# Tracing substitutions in a minibinder against DinB

The target is damage-inducible protein DinB.

Target sequence: MKSYFHQLFDYNYYCNKKLIEACSEMKEVSARTAELFSHILNAHHIWNARLNGSEPQYGVWDVHALSDWADIHYENQRASFELITNADDLEKRVGYENSEGRSFSNTLRDILFHILNHSTHHRAQIVAEIRASGAEPPALDYIFYKR

Starting binder sequence: GRVRRGGRLFIDAHIDVFIDVEDNRGEERAYAMEARHFFVVPDDDEELLRRIVRRLVRRVVRRFLRRVRRDLRRQSGGDPDVEYTFTIYVLVRL

Modelled complex:
Amino acid sequence: MKSYFHQLFDYNYYCNKKLIEACSEMKEVSARTAELFSHILNAHHIWNARLNGSEPQYGVWDVHALSDWADIHYENQRASFELITNADDLEKRVGYENSEGRSFSNTLRDILFHILNHSTHHRAQIVAEIRASGAEPPALDYIFYKR
Amino acid sequence: GRVRRGGRLFIDAHIDVFIDVEDNRGEERAYAMEARHFFVVPDDDEELLRRIVRRLVRRVVRRFLRRVRRDLRRQSGGDPDVEYTFTIYVLVRL
């Protein structure tokens, strides 16, 4: 189970790196693309903070400059890799509160999957934005990563 | 991080290595390490930067893998029937 999550997070690392590279080569990046990518980074960071019992450094809708994206992505991946490496039981339940103050409990496994699934969802929106702007987005199909 | 100054690029490279190990009995282990390295290259020579980073990563991984193998031998008591599969992940920040 741990090795599979490491592989999935390695794919996540690869995908966001390719998007950062593509955006860095564009003449300009749309506000919506910047908001969506920042949201991916913030949500990942907030979940890592919950899992570590630490205070998040970013709000879920904070917008980051393109020049900061790579460092935030790196730290998110490093933190997730450490969490997976050091986990005793992926089935353990983790409690947290949402923005409305409601308490929830999910397994570590489900939270890790949520980070990956949430990132994939928003990456698809970013790909659509890049294509609509007339640029060619990177190919992010999982099977291409595995070739 | 990177700092450009006087036609030179000053690099503070962060390297994180993660190694997943599975033995032939189905037991899994995971190892992690981090390293930092400072170096300077001409700011217009991306090929040299790439070569230095690649060599550095290989050296860090080789050294860490040697430590992991030593730990695995200690745990198994040197049993020659235990075989290992290694998967290595490397995160690099320049």

Every structure and outcome here is a computed prediction, and none comes from measurement.

## Round 1: Ile15Leu and Asp20Arg

In the starting binder, Ile15 has no steady target contact, while Asp20 rests against DinB's Ser3 and His6 and hydrogen-bonds to the histidine. The pair of substitutions is predicted to be severely damaging, so the starting design remains the current lead. No reliable binding arrangement emerges. Arginine may be too long for this site, though neither change is tested alone.

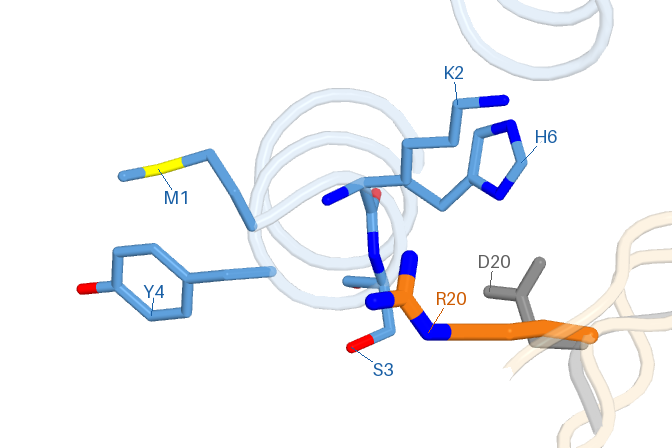
Asp20Arg overlaid on the earlier pose near target Ser3 and His6, with the old side chain gray, the new one orange and target residues blue. In every panel, a dashed line is a polar contact in that particular model; the text goes by what most predictions agree on, which may be fewer bonds.

## Round 2: Ile15Leu and Tyr89Asn

Ile15Leu now accompanies a change at binder Tyr89, which lies against target His6, Asp10 and Phe81. This variant is expected to be a weaker binder and is dropped. Asn89 reaches only Phe81, and contacts gained elsewhere apparently fail to make up for the missing ring.

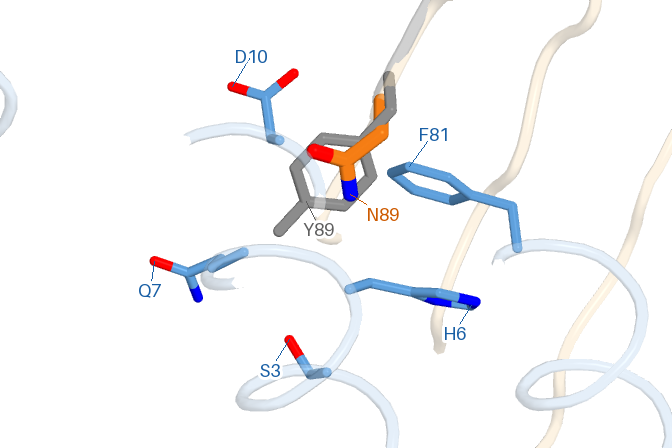
Tyr89Asn beside target His6, Asp10 and Phe81.

## Round 3: Asp20Ser and Glu34Arg

Binder Asp20 contacts target Ser3 and His6, whereas Glu34 has no regular partner on DinB. Together the substitutions are predicted to be beneficial, and both enter the current lead.

Ser20 keeps the Ser3 contact and the His6 hydrogen bond, suggesting that a small, uncharged polar group suffices, and binder Leu91 gains contact with target Phe81. Arg34 sits near the like charge of target Arg78, which offers no obvious benefit.

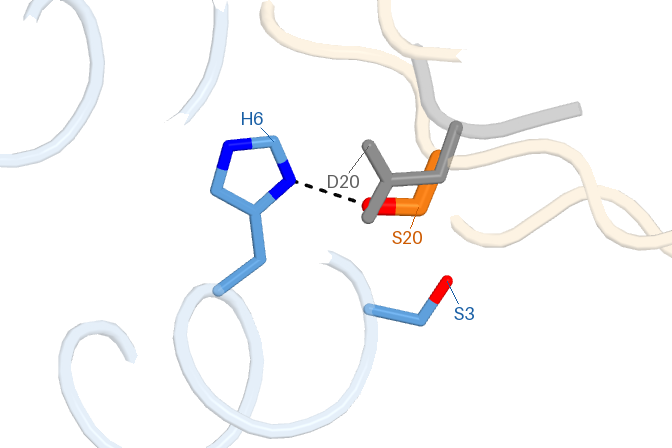
Asp20Ser with target Ser3 and His6.

## Round 4: Ser20Thr and Arg93Trp

The binder's Ser20 touches target Ser3 and hydrogen-bonds to His6; its Arg93 forms a salt bridge with target Asp71 and leans on Tyr74. The combination is predicted to be deleterious and is set aside. Thr20 touches both partners but lacks the hydrogen bond. Trp93 meets Tyr74 and hydrogen-bonds to Asp71, but cannot pair charges. Either loss could matter.

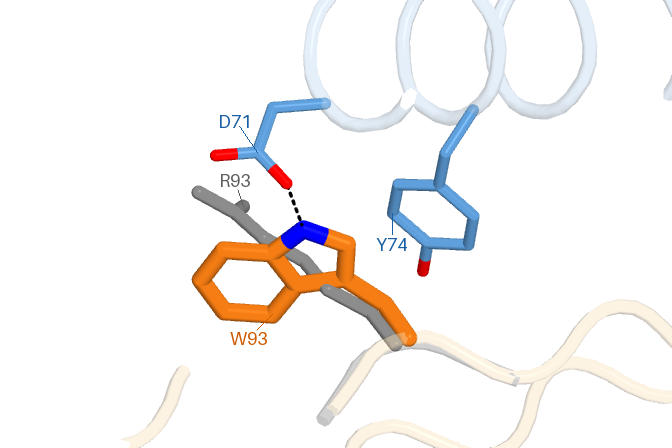
Arg93Trp next to target Asp71 and Tyr74.

## Round 5: Ser20His

Binder Ser20, the partner of target Ser3 and His6, now changes alone. A weaker binder is expected, so serine stays. His20 touches Ser3 without bonding to His6, and binder Glu28 loses a hydrogen bond to the backbone of target Met1. A bulkier side chain plausibly unsettles this end of the interface.

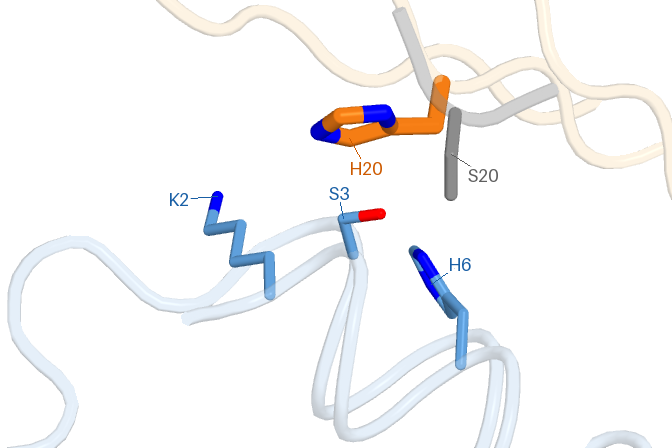
Ser20His near target Lys2, Ser3 and His6.

## Round 6: Tyr31Phe and Arg93Asn

Binder Tyr31 only grazes target Thr85, while Arg93 engages target Asp71 and Tyr74. The substitutions are predicted to be tolerated, with no clear gain, and the current lead is unchanged. Phe31 stays peripheral, and Asn93 keeps the Tyr74 contact without the salt bridge. That bridge therefore seems dispensable in this setting.

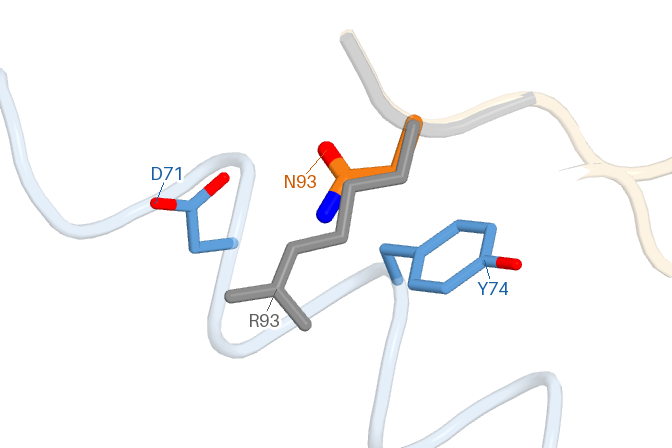
Arg93Asn with target Asp71 and Tyr74.

## Round 7: Ala32Asn and Tyr89Thr

Binder Ala32 brushes target Thr85, and Tyr89 spans target His6, Gln7, Asp10 and Phe81. Changing both is predicted to be highly deleterious, and neither change is kept. The binder cannot be placed with confidence. Loss of the broad ring is a plausible cause, echoing round 2, although Asn32 may contribute.

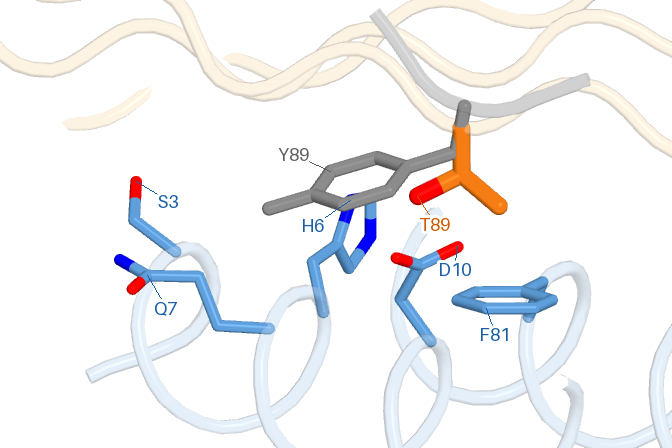
Tyr89Thr among target His6, Gln7, Asp10 and Phe81.

## Round 8: Phe18Thr

The ring of binder Phe18 presses against target Phe81 and Glu82. This single substitution is predicted to be very damaging, so phenylalanine remains. The variant yields no dependable complex. Threonine is probably too small and polar to cover the hydrophobic surface of Phe81.

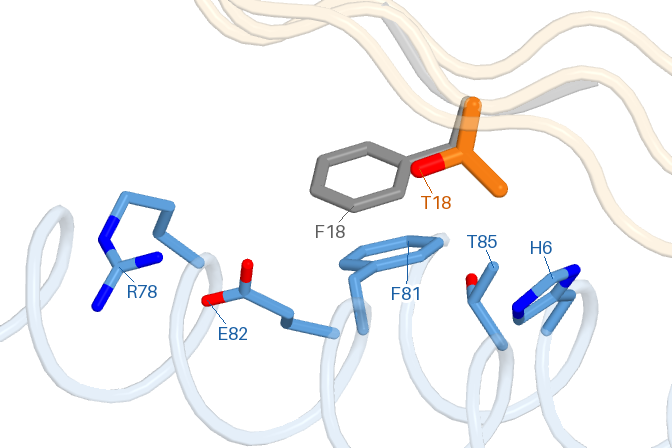
Phe18Thr overlaid on the earlier pose, near target Phe81, Glu82 and Thr85.

## Round 9: Asp16Tyr and Ala30Lys

Binder Asp16 hydrogen-bonds to target Tyr74 and lies along Arg78, while binder Ala30 sits against target Thr85. The variant is expected to be a far weaker binder and is discarded. Its placement is too uncertain to assign contacts. Both replacements are larger and could crowd the interface, and one removes a negative charge beside Arg78.

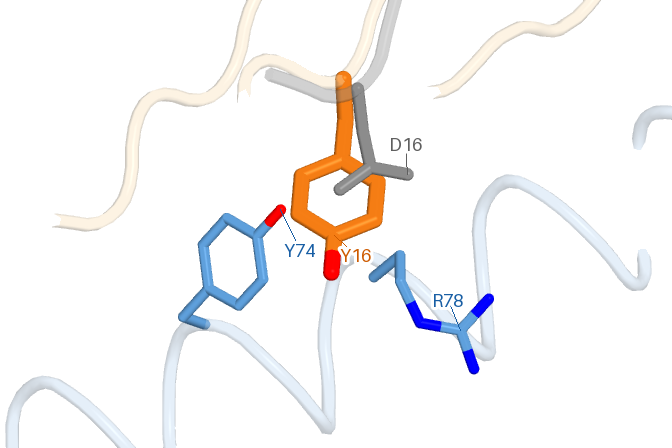
Asp16Tyr overlaid on the earlier pose, beside target Tyr74 and Arg78.

## Round 10: Asp16His and Leu91Ile

Binder Asp16 meets target Tyr74 and Arg78, and Leu91 nestles among target Tyr13, Tyr74, Gln77, Arg78 and Phe81. Predicted to be deleterious, the pair is not adopted. His16 preserves the Tyr74 hydrogen bond and the Arg78 contact, while Ile91 no longer reaches Arg78. The cost could lie in the lost negative charge or in isoleucine's different branching.

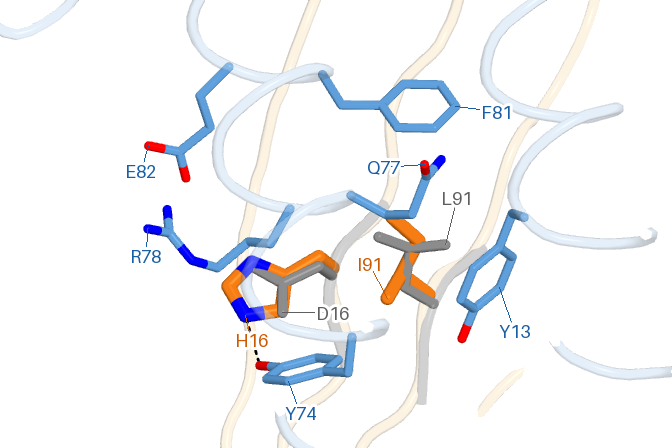
Leu91Ile and Asp16His with target Tyr13, Tyr74, Gln77, Arg78 and Phe81.

## Round 11: His14Asp

Binder His14 makes only glancing contact with target Tyr74. Aspartate here is predicted to be advantageous and joins the current lead.

Asp14 is just as marginal, so its own contacts do not explain the gain. Elsewhere, binder Leu91 adds a backbone hydrogen bond with Tyr74, and Arg93 a salt bridge with target Glu75, perhaps because the binder seats a little differently.

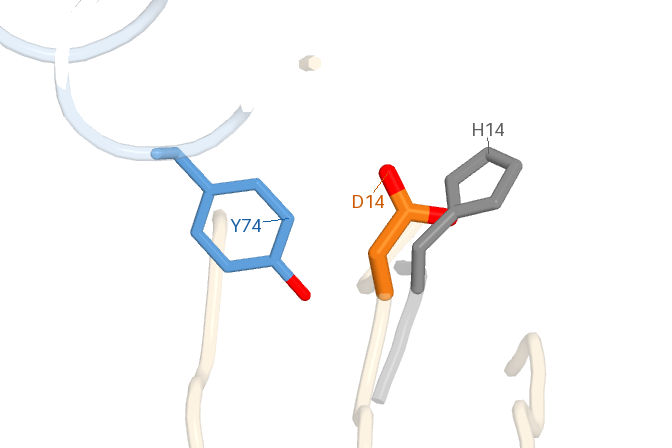
His14Asp near target Tyr74.

## Round 12: Leu91Phe

Binder Leu91 contacts the target's aromatic Tyr13, Tyr74 and Phe81, along with Gln77 and Arg78. With phenylalanine, the design is expected to be a stronger binder and becomes the current lead. Phe91 keeps the aromatic partners and the backbone hydrogen bond, though not Gln77 or Arg78, and binder Asp16 settles against Tyr74. A ring likely fills this aromatic patch better than leucine or isoleucine.

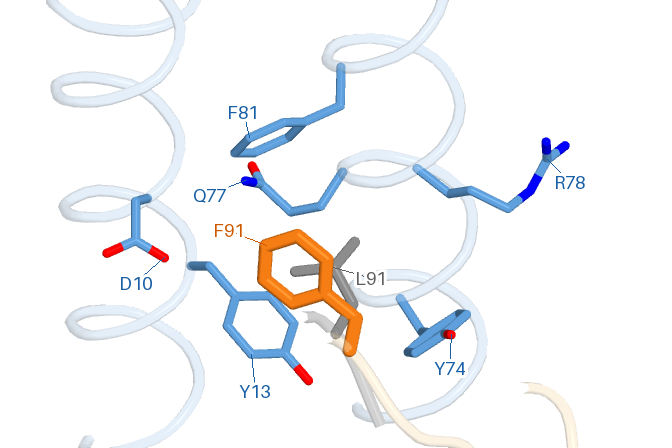
Leu91Phe amid target Tyr13, Tyr74 and Phe81.

## Round 13: Tyr31Gln and Arg34Ile

Binder Tyr31 skims target Thr85. Binder Arg34 by now pairs with target Glu75 but also lies against the positive Arg78. The two substitutions are predicted to be beneficial, and both are carried forward.

Gln31 remains peripheral, while Ile34 rests on target Arg78 and Glu82. Binder Asp14 and Asp16 both gain salt bridges to Arg78, although Ser20 loses its hydrogen bond to target His6. Removing a competing positive charge may free the aspartates to engage Arg78, but the two effects are not separated.

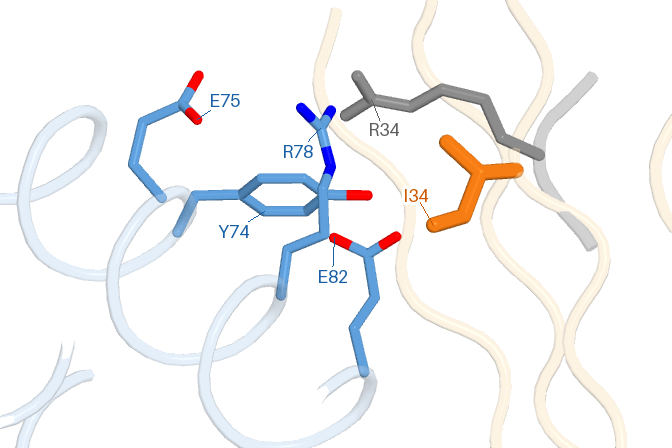
Arg34Ile beside target Glu75, Arg78 and Glu82.

## Round 14: Tyr89Trp

Binder Tyr89 still covers target His6, Gln7, Asp10 and Phe81. The larger ring is predicted to be damaging, and tyrosine is retained. Trp89 trades Gln7 for target Ser3, which loses its hydrogen bonds with binder Ser20 and Glu28. The extra bulk seems to disturb these neighbors.

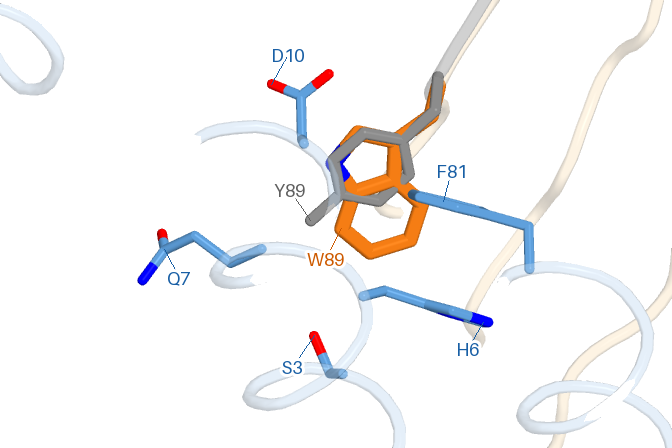
Tyr89Trp with target Ser3, His6, Gln7, Asp10 and Phe81.

## Round 15: Phe18Trp and Ala32Leu

Binder Phe18 lies on target Phe81 and Glu82, and Ala32 scarcely reaches target Thr85. Enlarging both is expected to give a weaker binder, so the current lead stands. Trp18 adds contact with Thr85 and Leu32 grazes Glu82, but binder Asp14 loses its hold on target Tyr74 and Arg78, and binder Ser20 its bond to target Ser3. Added bulk may pull these partners out of alignment.

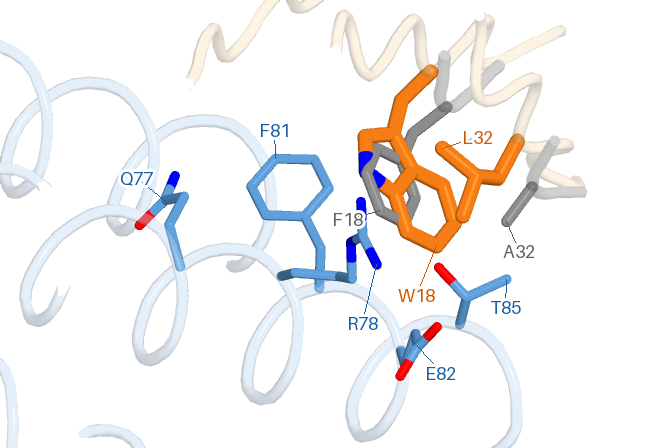
Phe18Trp and Ala32Leu near target Phe81, Glu82 and Thr85.

## Round 16: Arg93Tyr

Binder Arg93 now forms salt bridges with target Asp71 and Glu75, hydrogen-bonds to the Asp71 backbone and rests on Tyr74, close to Arg78. Tyrosine is predicted to be strongly deleterious and is rejected.

Tyr93 touches Tyr74 and hydrogen-bonds to Asp71, but both salt bridges vanish, and binder Asp14 and Ile34 lose packing contacts. Since asparagine is tolerated in round 6, lost charge may be only part of the cause: a bulky ring may fit poorly, or charge may matter more in this later design.

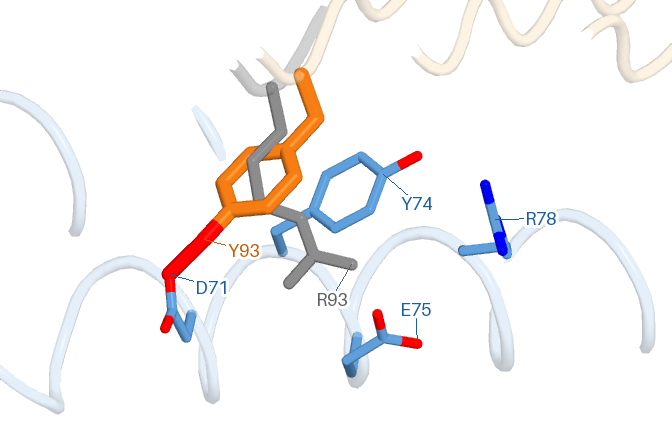
Arg93Tyr among target Asp71, Tyr74, Glu75 and Arg78.

## What DinB wants from a binder

The best design carries His14Asp, Asp20Ser, Tyr31Gln, Glu34Ile (by way of arginine) and Leu91Phe. It is expected to be a much stronger binder than the starting design, and its interface is modelled with confidence.

Final binder sequence: GRVRRGGRLFIDADIDVFISVEDNRGEERAQAMIARHFFVVPDDDEELLRRIVRRLVRRVVRRFLRRVRRDLRRQSGGDPDVEYTFTIYVFVRL

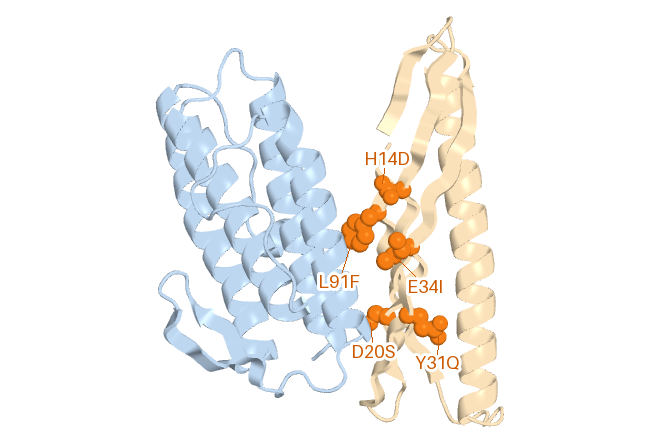
The final complex, with the target pale blue, the binder pale orange and side chains that differ from the start as orange spheres.

The predictions favor binder strands that lay aromatic rings across DinB's helices. Binder Phe18, Tyr89 and Phe91 gather around target Phe81, with Phe91 also reaching target Tyr13 and Tyr74. Size appears to matter at positions 18 and 89, where variants with small polar residues or tryptophan all fare worse.

Around this core, the favored pattern is complementary charge: binder Asp14 and Asp16 face target Arg78, with an uncharged Ile34 alongside, and binder Arg93 faces target Asp71 and Glu75. Near target Ser3, the predictions prefer a small polar serine at binder position 20, supported by hydrogen bonds from Glu28.

They argue against larger residues at binder position 20 and aromatic rings at 93. More tentatively, since the evidence comes from paired substitutions, they also discourage replacing Asp16 or enlarging Ala30, which sits against target Thr85.